Student: The target is the DUF1292 domain-containing protein from a Bacillota bacterium: MGENKTIKIFDENGVEKEVEVIAYFTLAMNNKDYLIYTENKTDANGNVEVYTSEVAHRDDNTTELLGVDDDNVWAEIKKVMIEIAKDGE

The starting nanobody, numbered sequentially rather than by an antibody scheme, is: QVQLVESGGGLVQAGGSLRLSCTASGYISDLESMAWYRQAPGKERELVAAILSGNIVMYADSVKGRFTISRDNTKNTVSLQMDSLKPEDTAVYYCNALIKSDTTGEDEDFWGQGTQVTVSS

Folding the sequences together gives this model.
């Protein structure tokens, strides 16, 4: 949350990359875990790009990142990120 | 009353590009985000990209690396640059604004009428 924590993930081409965790939380509406993370890239306008994945916990204690495709879930994740931005002053 | 006006949709070949634009007008108290959503026939509406306060942008995985959302800091205008378009991107694209009321503190979504994007193979 206020500490720099990084994890390694794999992109769609299987290339490993290290990302900074912004938030990891469970949504009450579906009891699933979500990760908001950044590669610390900015666009030409200086906007910081953040990404969100559902975190699926597997039986072998590994995790898998899945896409978010539910509009209601996205609305809640946006609200989480908005509140994080406000708390970060 | 808040109004959102979209433009820039159309027909394009796969691999092509389009740029959508949306301007919010009216009384806007606390604009928390502007976003683009899309809805293909027979499917649920889905988020494409959002731009939040604090210069933070969020993208759906399906458009990562291909779409870029931006906001004009002097206006309440958001744009979506769509590159490397695929037939799967065909949908009605809706502009969205999330505004917190300064009297109730509740968030309210405002939506444009939508603009059609069609990507032919």
């Amino acid at each position: 949350m206020g500490e720099n924590k990084t994890i390694k993930i794999f992109d769609e081409n299987g290339v490993e990359k290290e990302v900074e965790v912004i938030a990891y939380f469970t949504l009450a509406m579906n009891n699933k875990d979500y990760l908001i993370y950044t590669e610390n890239k900015t666009d030409a306008n200086g906007n910081v790009e953040v990404y969100t994945s559902e975190v699926a916990h597997r039986d072998d204690n590994t995790t898998e990142l899945l896409g978010v495709d539910d509009d209601n879930v996205w609305a809640e994740i946006k609200k989480v990120m908005i509140e994080i931005a406000k708390d970060g002053e | 009353q808040v109004q959102l006006v979209e433009s820039g949709g159309g027909l394009v070949q796969a691999g092509g590009s389009l740029r959508l634009s949306c301007t919010a007008s009216g009384y806007i108290s606390d604009l928390e985000s502007m976003a683009w959503y899309r809805q293909a026939p027979g499917k649920e509406r889905e988020l494409v990209a959002a731009i939040l306060s604090g210069n933070i942008v969020m993208y759906a995985d399906s458009v990562k690396g291909r779409f870029t959302i931006s906001r004009d800091n002097t206006k309440n205008t958001v744009s979506l640059q769509m590159d490397s378009l695929k037939p799967e991107d065909t949908a009605v694209y809706y502009c969205n604004a999330l505004i917190k009321s300064d009297t109730t503190g509740e968030d309210e979504d405002f939506w444009g009428q939508g603009t059609q994007v069609t990507v032919s193979s």

Tutor: All the structures and binding outcomes we discuss are computed predictions, not measurements.

Student: For binding, is S53Q an upgrade or a downgrade?

Tutor: Neither; a predicted sideways move. The binder's Ser53, in CDR2, has no steady contact, and glutamine only grazes target Ala85 and Lys86. The starting design remains the running best.

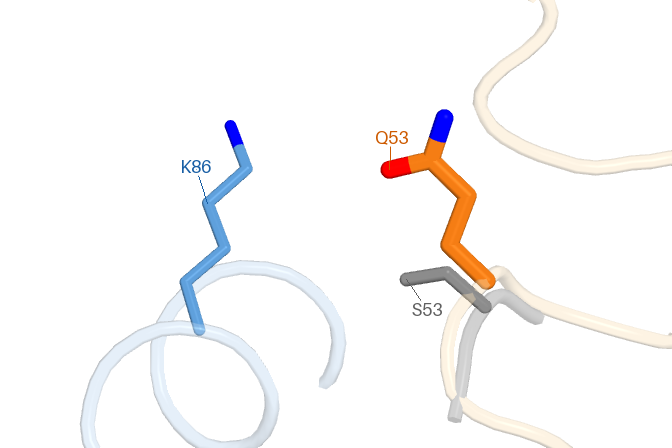
S53Q beside target Lys86, with the old side chain gray, the new one orange and target residues blue. Dashes in these pictures mark polar contacts in a single prediction; only those that persist from model to model count as bonds in the text.

Student: How would you categorise the effect of N55R/Y59G on affinity?

Tutor: Affinity-reducing, by prediction. In CDR2, Asn55 makes a backbone hydrogen bond with target Val48, while Tyr59 rests against target Glu49 and Tyr51. Arginine instead lies against target Val50 and Met81, and glycine gives up the ring's packing. The binder shifts, its Gly54 taking over the backbone bond. Either mutation could be responsible.

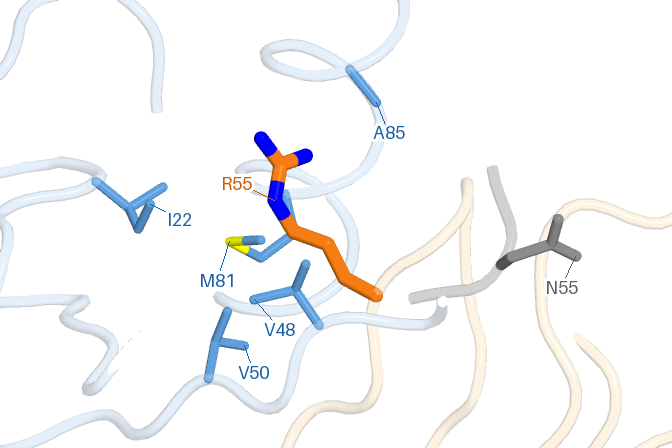
N55R near target Val48, Val50 and Met81, with the old binder overlaid on the new pose.

Student: Can M58Y/I99V be regarded as beneficial for engaging the target?

Tutor: No, it is predicted to be inconsequential. At CDR2 position 58, tyrosine trades methionine's contacts with target Val50 and Met81 for Tyr51 and Trp74, perhaps an even exchange of hydrophobic packing. CDR3 position 99 makes no lasting contact either way.

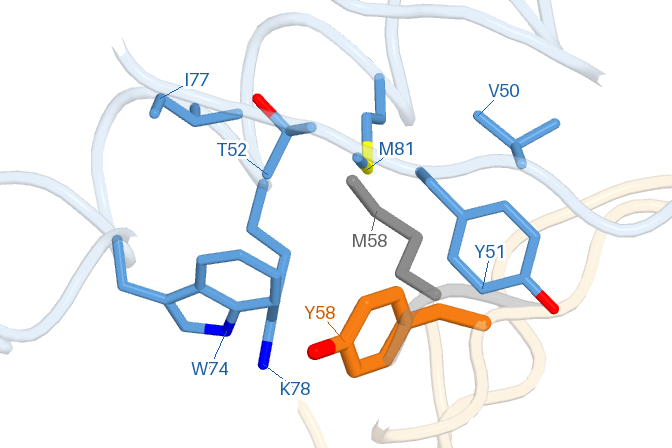
M58Y among target Val50, Tyr51, Trp74 and Met81.

Student: Tell me what V57P/M58N does to affinity.

Tutor: It lowers predicted affinity sharply, leaving no reliable bound arrangement. The binder's Val57 pairs its backbone with target Val48 and Val50. Proline lacks the amide hydrogen such pairing uses, and asparagine puts a polar group where Met58 meets hydrophobic target residues. Both could hurt.

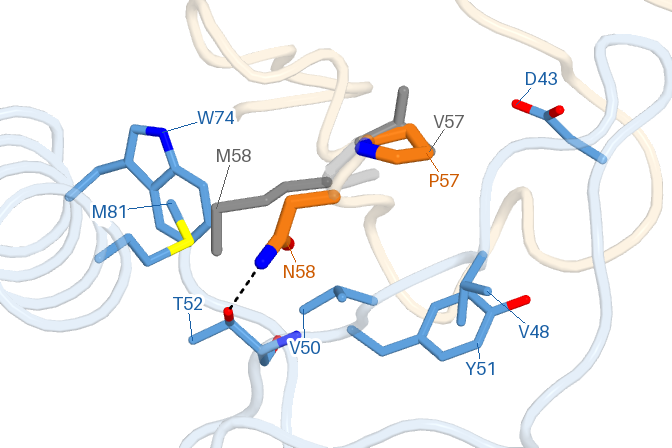
V57P/M58N with target Val48, Val50 and Met81.

Student: What would you expect E32G to do to binding strength, if anything?

Tutor: I expect it to strengthen binding, and it becomes the running best. Glu32, in CDR1, touches target Ile82 and forms a salt bridge with Lys86, but sits near the target's negative Glu83. Glycine only brushes Ile82. Relief of repulsion or crowding may outweigh the lost bridge, and binder Tyr59, Ile69 and Asp107 gain contacts with target Asp43, Asn45 and Lys79, respectively.

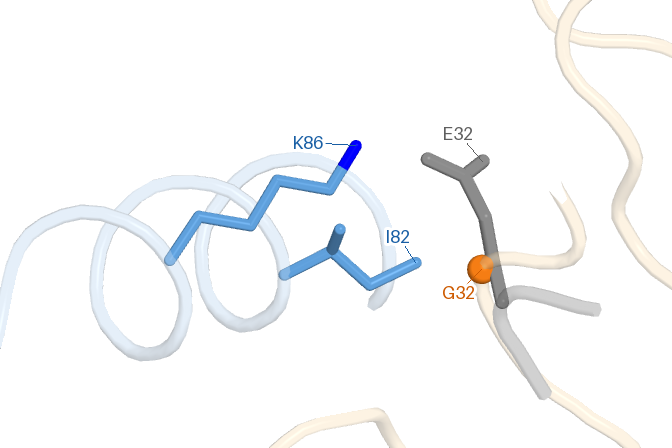
E32G beside target Ile82 and Lys86.

Student: With Gly32 in place, does V57T/M58N strengthen, weaken or preserve binding?

Tutor: It weakens it greatly, by this prediction, and the binder cannot be placed confidently. Threonine keeps roughly the shape of binder Val57 but adds polarity, while asparagine replaces the methionine touching target Val50. M58N is again a suspect, though not isolated.

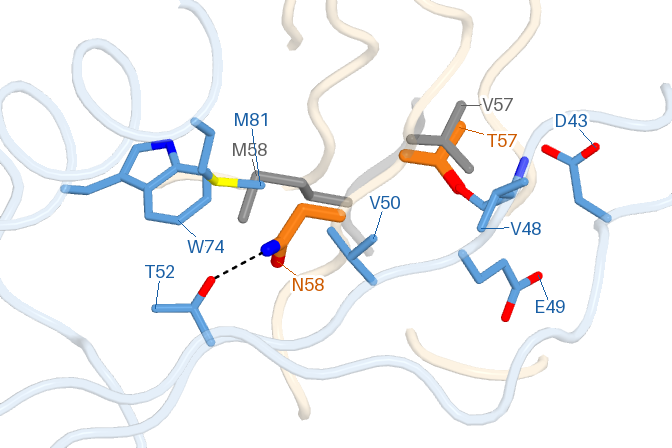
V57T/M58N with target Val48, Glu49 and Val50.

Student: Is L98I an upgrade or a downgrade?

Tutor: Neither, as modelled, so leucine stays. Leu98, in CDR3, skims target Lys79 and Ile82; isoleucine sits closer against both and Lys78. Meanwhile, binder Lys100 and Asp107 approach like charges on the target, possibly cancelling the gain.

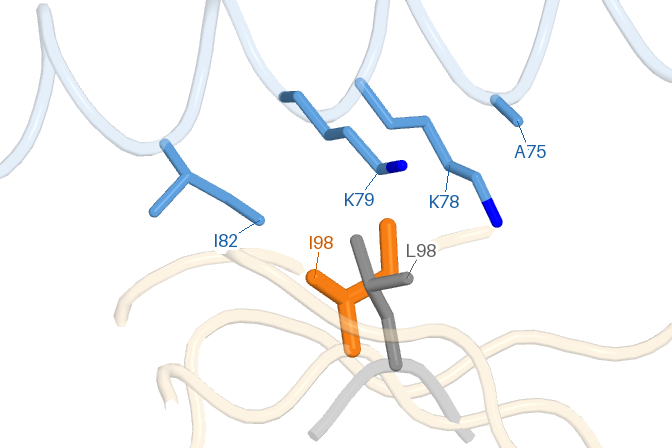
L98I beside target Lys78, Lys79 and Ile82.

Student: Categorise N55I/I56V/L98Y: affinity-enhancing, reducing or neutral.

Tutor: Strongly affinity-reducing, in the prediction. The binder's Asn55 bonds through its backbone to target Val48, its Ile56 covers target Val50 and Met81, and its Leu98 borders the target's helix. Valine may underfill that patch, or tyrosine may crowd the helix, but no dependable pose emerges to settle the cause.

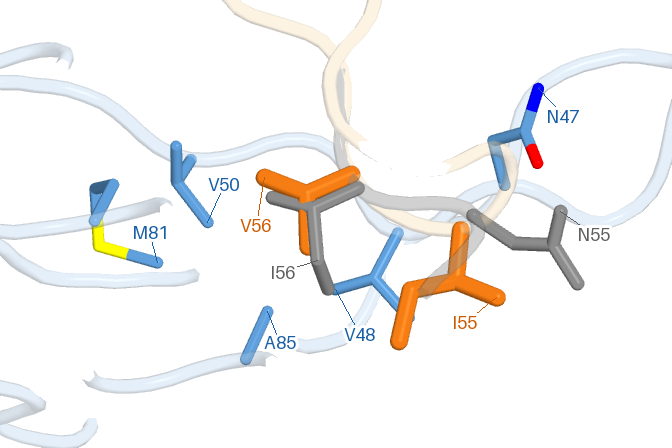
N55I/I56V with target Val48, Val50 and Met81.

Student: Is S53Q beneficial now that the binder carries Gly32?

Tutor: No, here it is predicted to be detrimental. Serine grazes target Ala85, and glutamine adds only glancing contact with Lys86 and Glu89. The contacts don't explain the decline, but a mutation's effect can depend on its background.

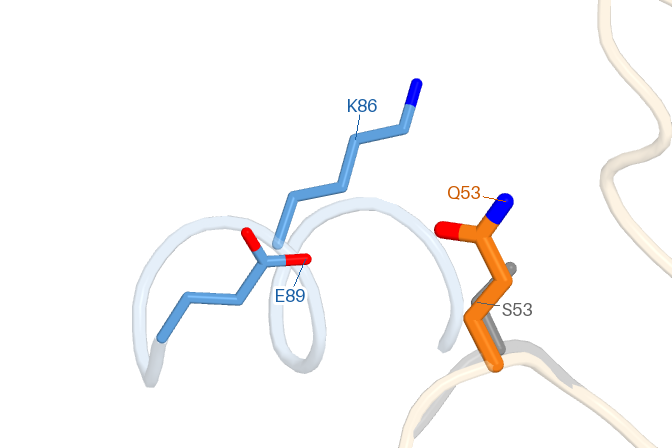
S53Q near target Lys86 and Glu89.

Student: Tell me what N55F does to affinity.

Tutor: It leaves predicted affinity about unchanged, so asparagine stays. Both residues make the same hydrogen bond to target Val48, which runs backbone to backbone and doesn't directly involve the side chain.

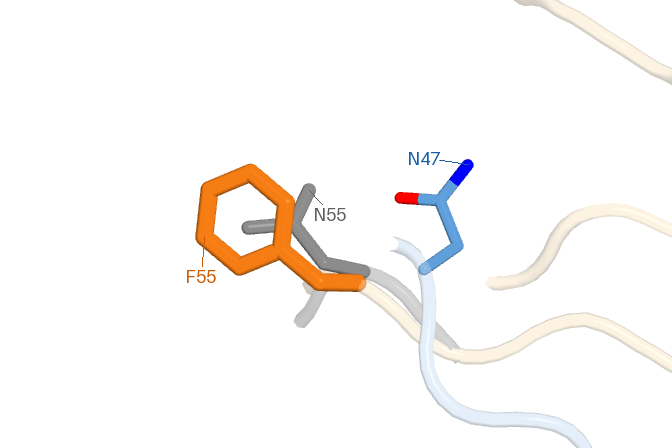
N55F beside target Asn47.

Student: What would you expect from V57K?

Tutor: Much weaker predicted binding, with no trustworthy pose. Besides pairing its backbone, the binder's Val57 nestles against target Asn47 and Glu49. Lysine might seem suited to that glutamate, but beta-branched valine favors an extended backbone, which a long, flexible side chain may support less well.

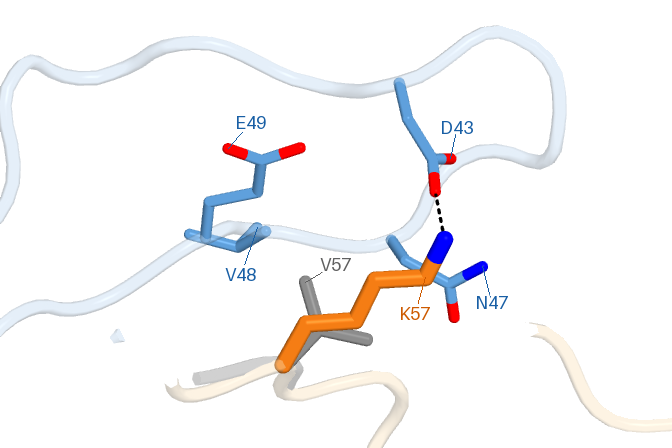
V57K among target Asp43, Asn47, Val48 and Glu49.

Student: What is your best estimate for A35G/S53Q/I56F?

Tutor: It strengthens computed binding, and all three mutations enter the running best. In CDR2, Phe56 keeps isoleucine's contacts with target Val50 and Met81 and adds Val48 and Ala85, plausibly filling this hydrophobic patch better. Binder Tyr37 and Met58 also gain contact with target Trp74. In CDR1, Gly35 loses alanine's faint touch on target Lys78, while the binder's Gln53 only skims the helix. No mutation can be credited alone.

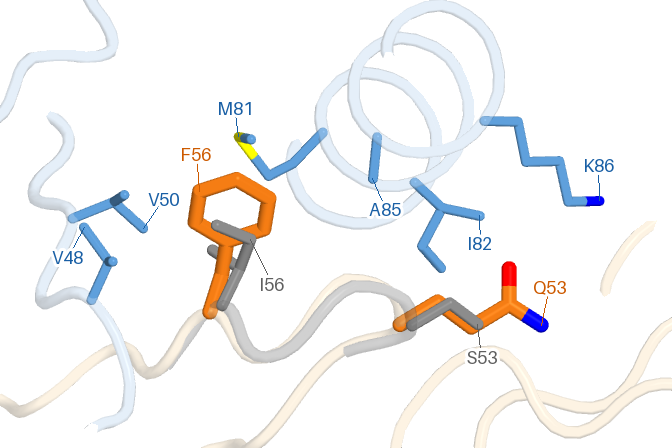
S53Q/I56F with target Val48, Val50, Met81, Ala85 and Lys86.

Student: Is Q53Y/N96E an upgrade or a downgrade?

Tutor: A predicted upgrade, and the new running best. Where glutamine hardly makes contact, the binder's Tyr53 lies against target Ala85, Lys86 and Glu89, hydrogen-bonding to the last. In CDR3, Glu96 turns asparagine's hydrogen bond with target Lys78 into a salt bridge. Binder Lys100 also pairs with target Glu83. Both packing and charge matching may contribute.

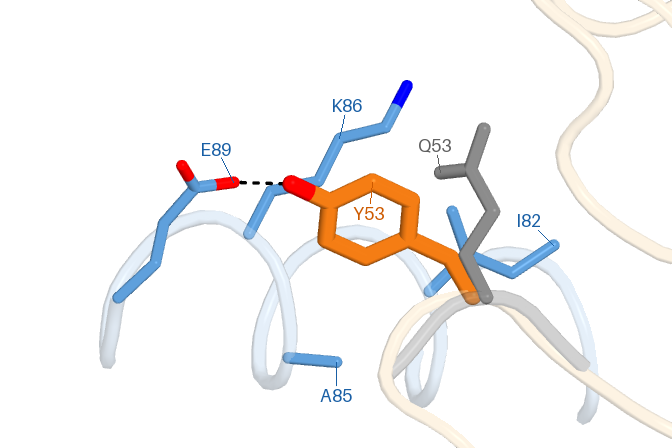
Q53Y beside target Ala85, Lys86 and Glu89.

Student: Can D30F/S33G/L98V be regarded as beneficial?

Tutor: No, it is modelled as detrimental. In CDR1, Phe30 still touches target Lys86 but forfeits aspartate's salt bridge, and Gly33 loses serine's light contact with target Lys78. The binder's shorter Val98 meets target Ile82 instead of Lys78 and Lys79. Its Lys100 also loses the bridge to target Glu83, so poorer charge pairing is a plausible cause.

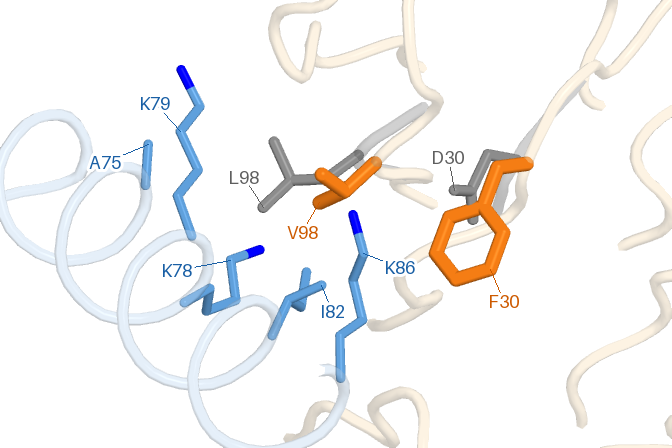
D30F/L98V with target Lys78, Lys79, Ile82 and Lys86.

Student: Tell me what E96N does to affinity.

Tutor: It lowers predicted affinity. The salt bridge with target Lys78 reverts to a hydrogen bond, and binder Tyr37, Leu52 and Leu98 each lose some packing. This reversal isolates the binder's Glu96 as a contributor, probably through its charge.

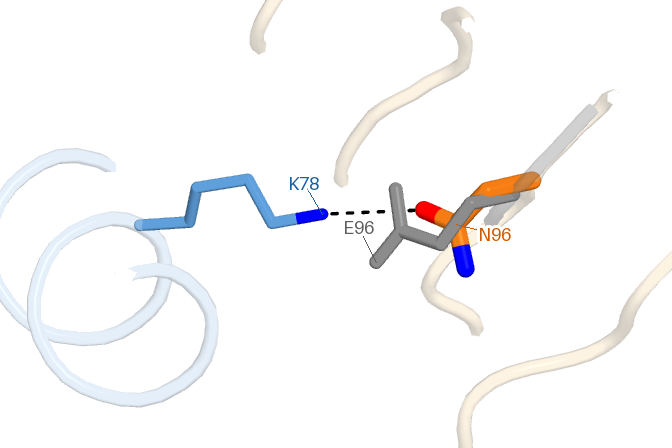
E96N beside target Lys78.

Student: What would you expect Y59F/D107I to do?

Tutor: I expect it to weaken binding greatly. Without the hydroxyl, binder position 59 loses its hydrogen bond to target Asp43 and leans on Glu49 instead. In CDR3, Ile107 touches target Lys79, Ile82 and Glu83, removing aspartate's repulsion with Glu83 but also a backbone hydrogen bond with Lys79. The lost bonds may outweigh the added hydrophobic contact, though the two mutations' effects cannot be separated.

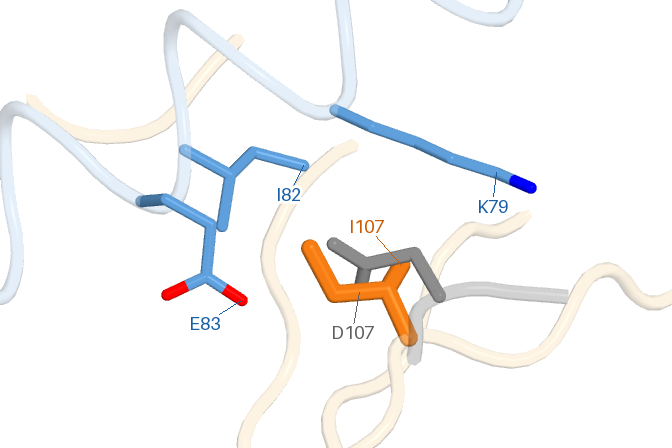
D107I beside target Lys79, Ile82 and Glu83.

Student: Which design is best overall?

Tutor: The one carrying E32G/A35G/S53Y/I56F/N96E, predicted to bind far better than the start, with a confidently modelled interface: QVQLVESGGGLVQAGGSLRLSCTASGYISDLGSMGWYRQAPGKERELVAAILYGNFVMYADSVKGRFTISRDNTKNTVSLQMDSLKPEDTAVYYCEALIKSDTTGEDEDFWGQGTQVTVSS

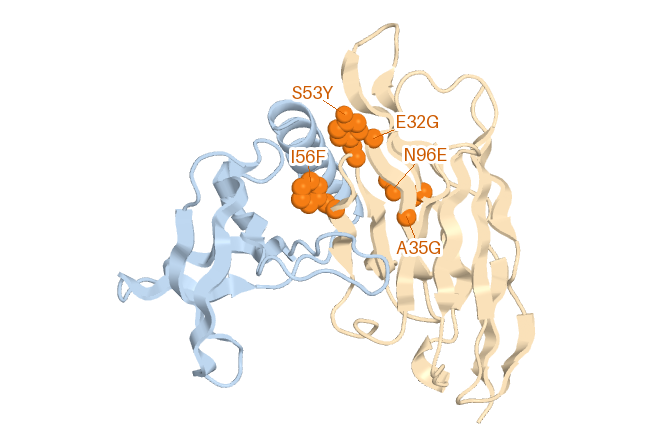
The final complex, target pale blue and binder pale orange, with side chains that differ from the start as orange spheres.

Student: What does this target want from a binder?

Tutor: The predictions favor a CDR2 backbone paired with target Val48 and Val50, with valine at binder position 57. Around it, they favor hydrophobic Leu52, Phe56 and Met58 covering the target's Met81 region, with framework Tyr37 and Leu47 against target Trp74. Binder tyrosines at 53 and 59 offer both packing and hydrogen bonds, to target Glu89 and Asp43.

They also favor complementary charges: most clearly binder Glu96 against target Lys78, alongside binder Asp30, Arg45 and Lys100 against target Lys86, Asp71 and Glu83, respectively. Glycine is preferred to glutamate at binder position 32. They disfavor lysine at 57, combinations placing asparagine at 58, and designs that trade salt bridges or hydrogen bonds for hydrophobic contact alone.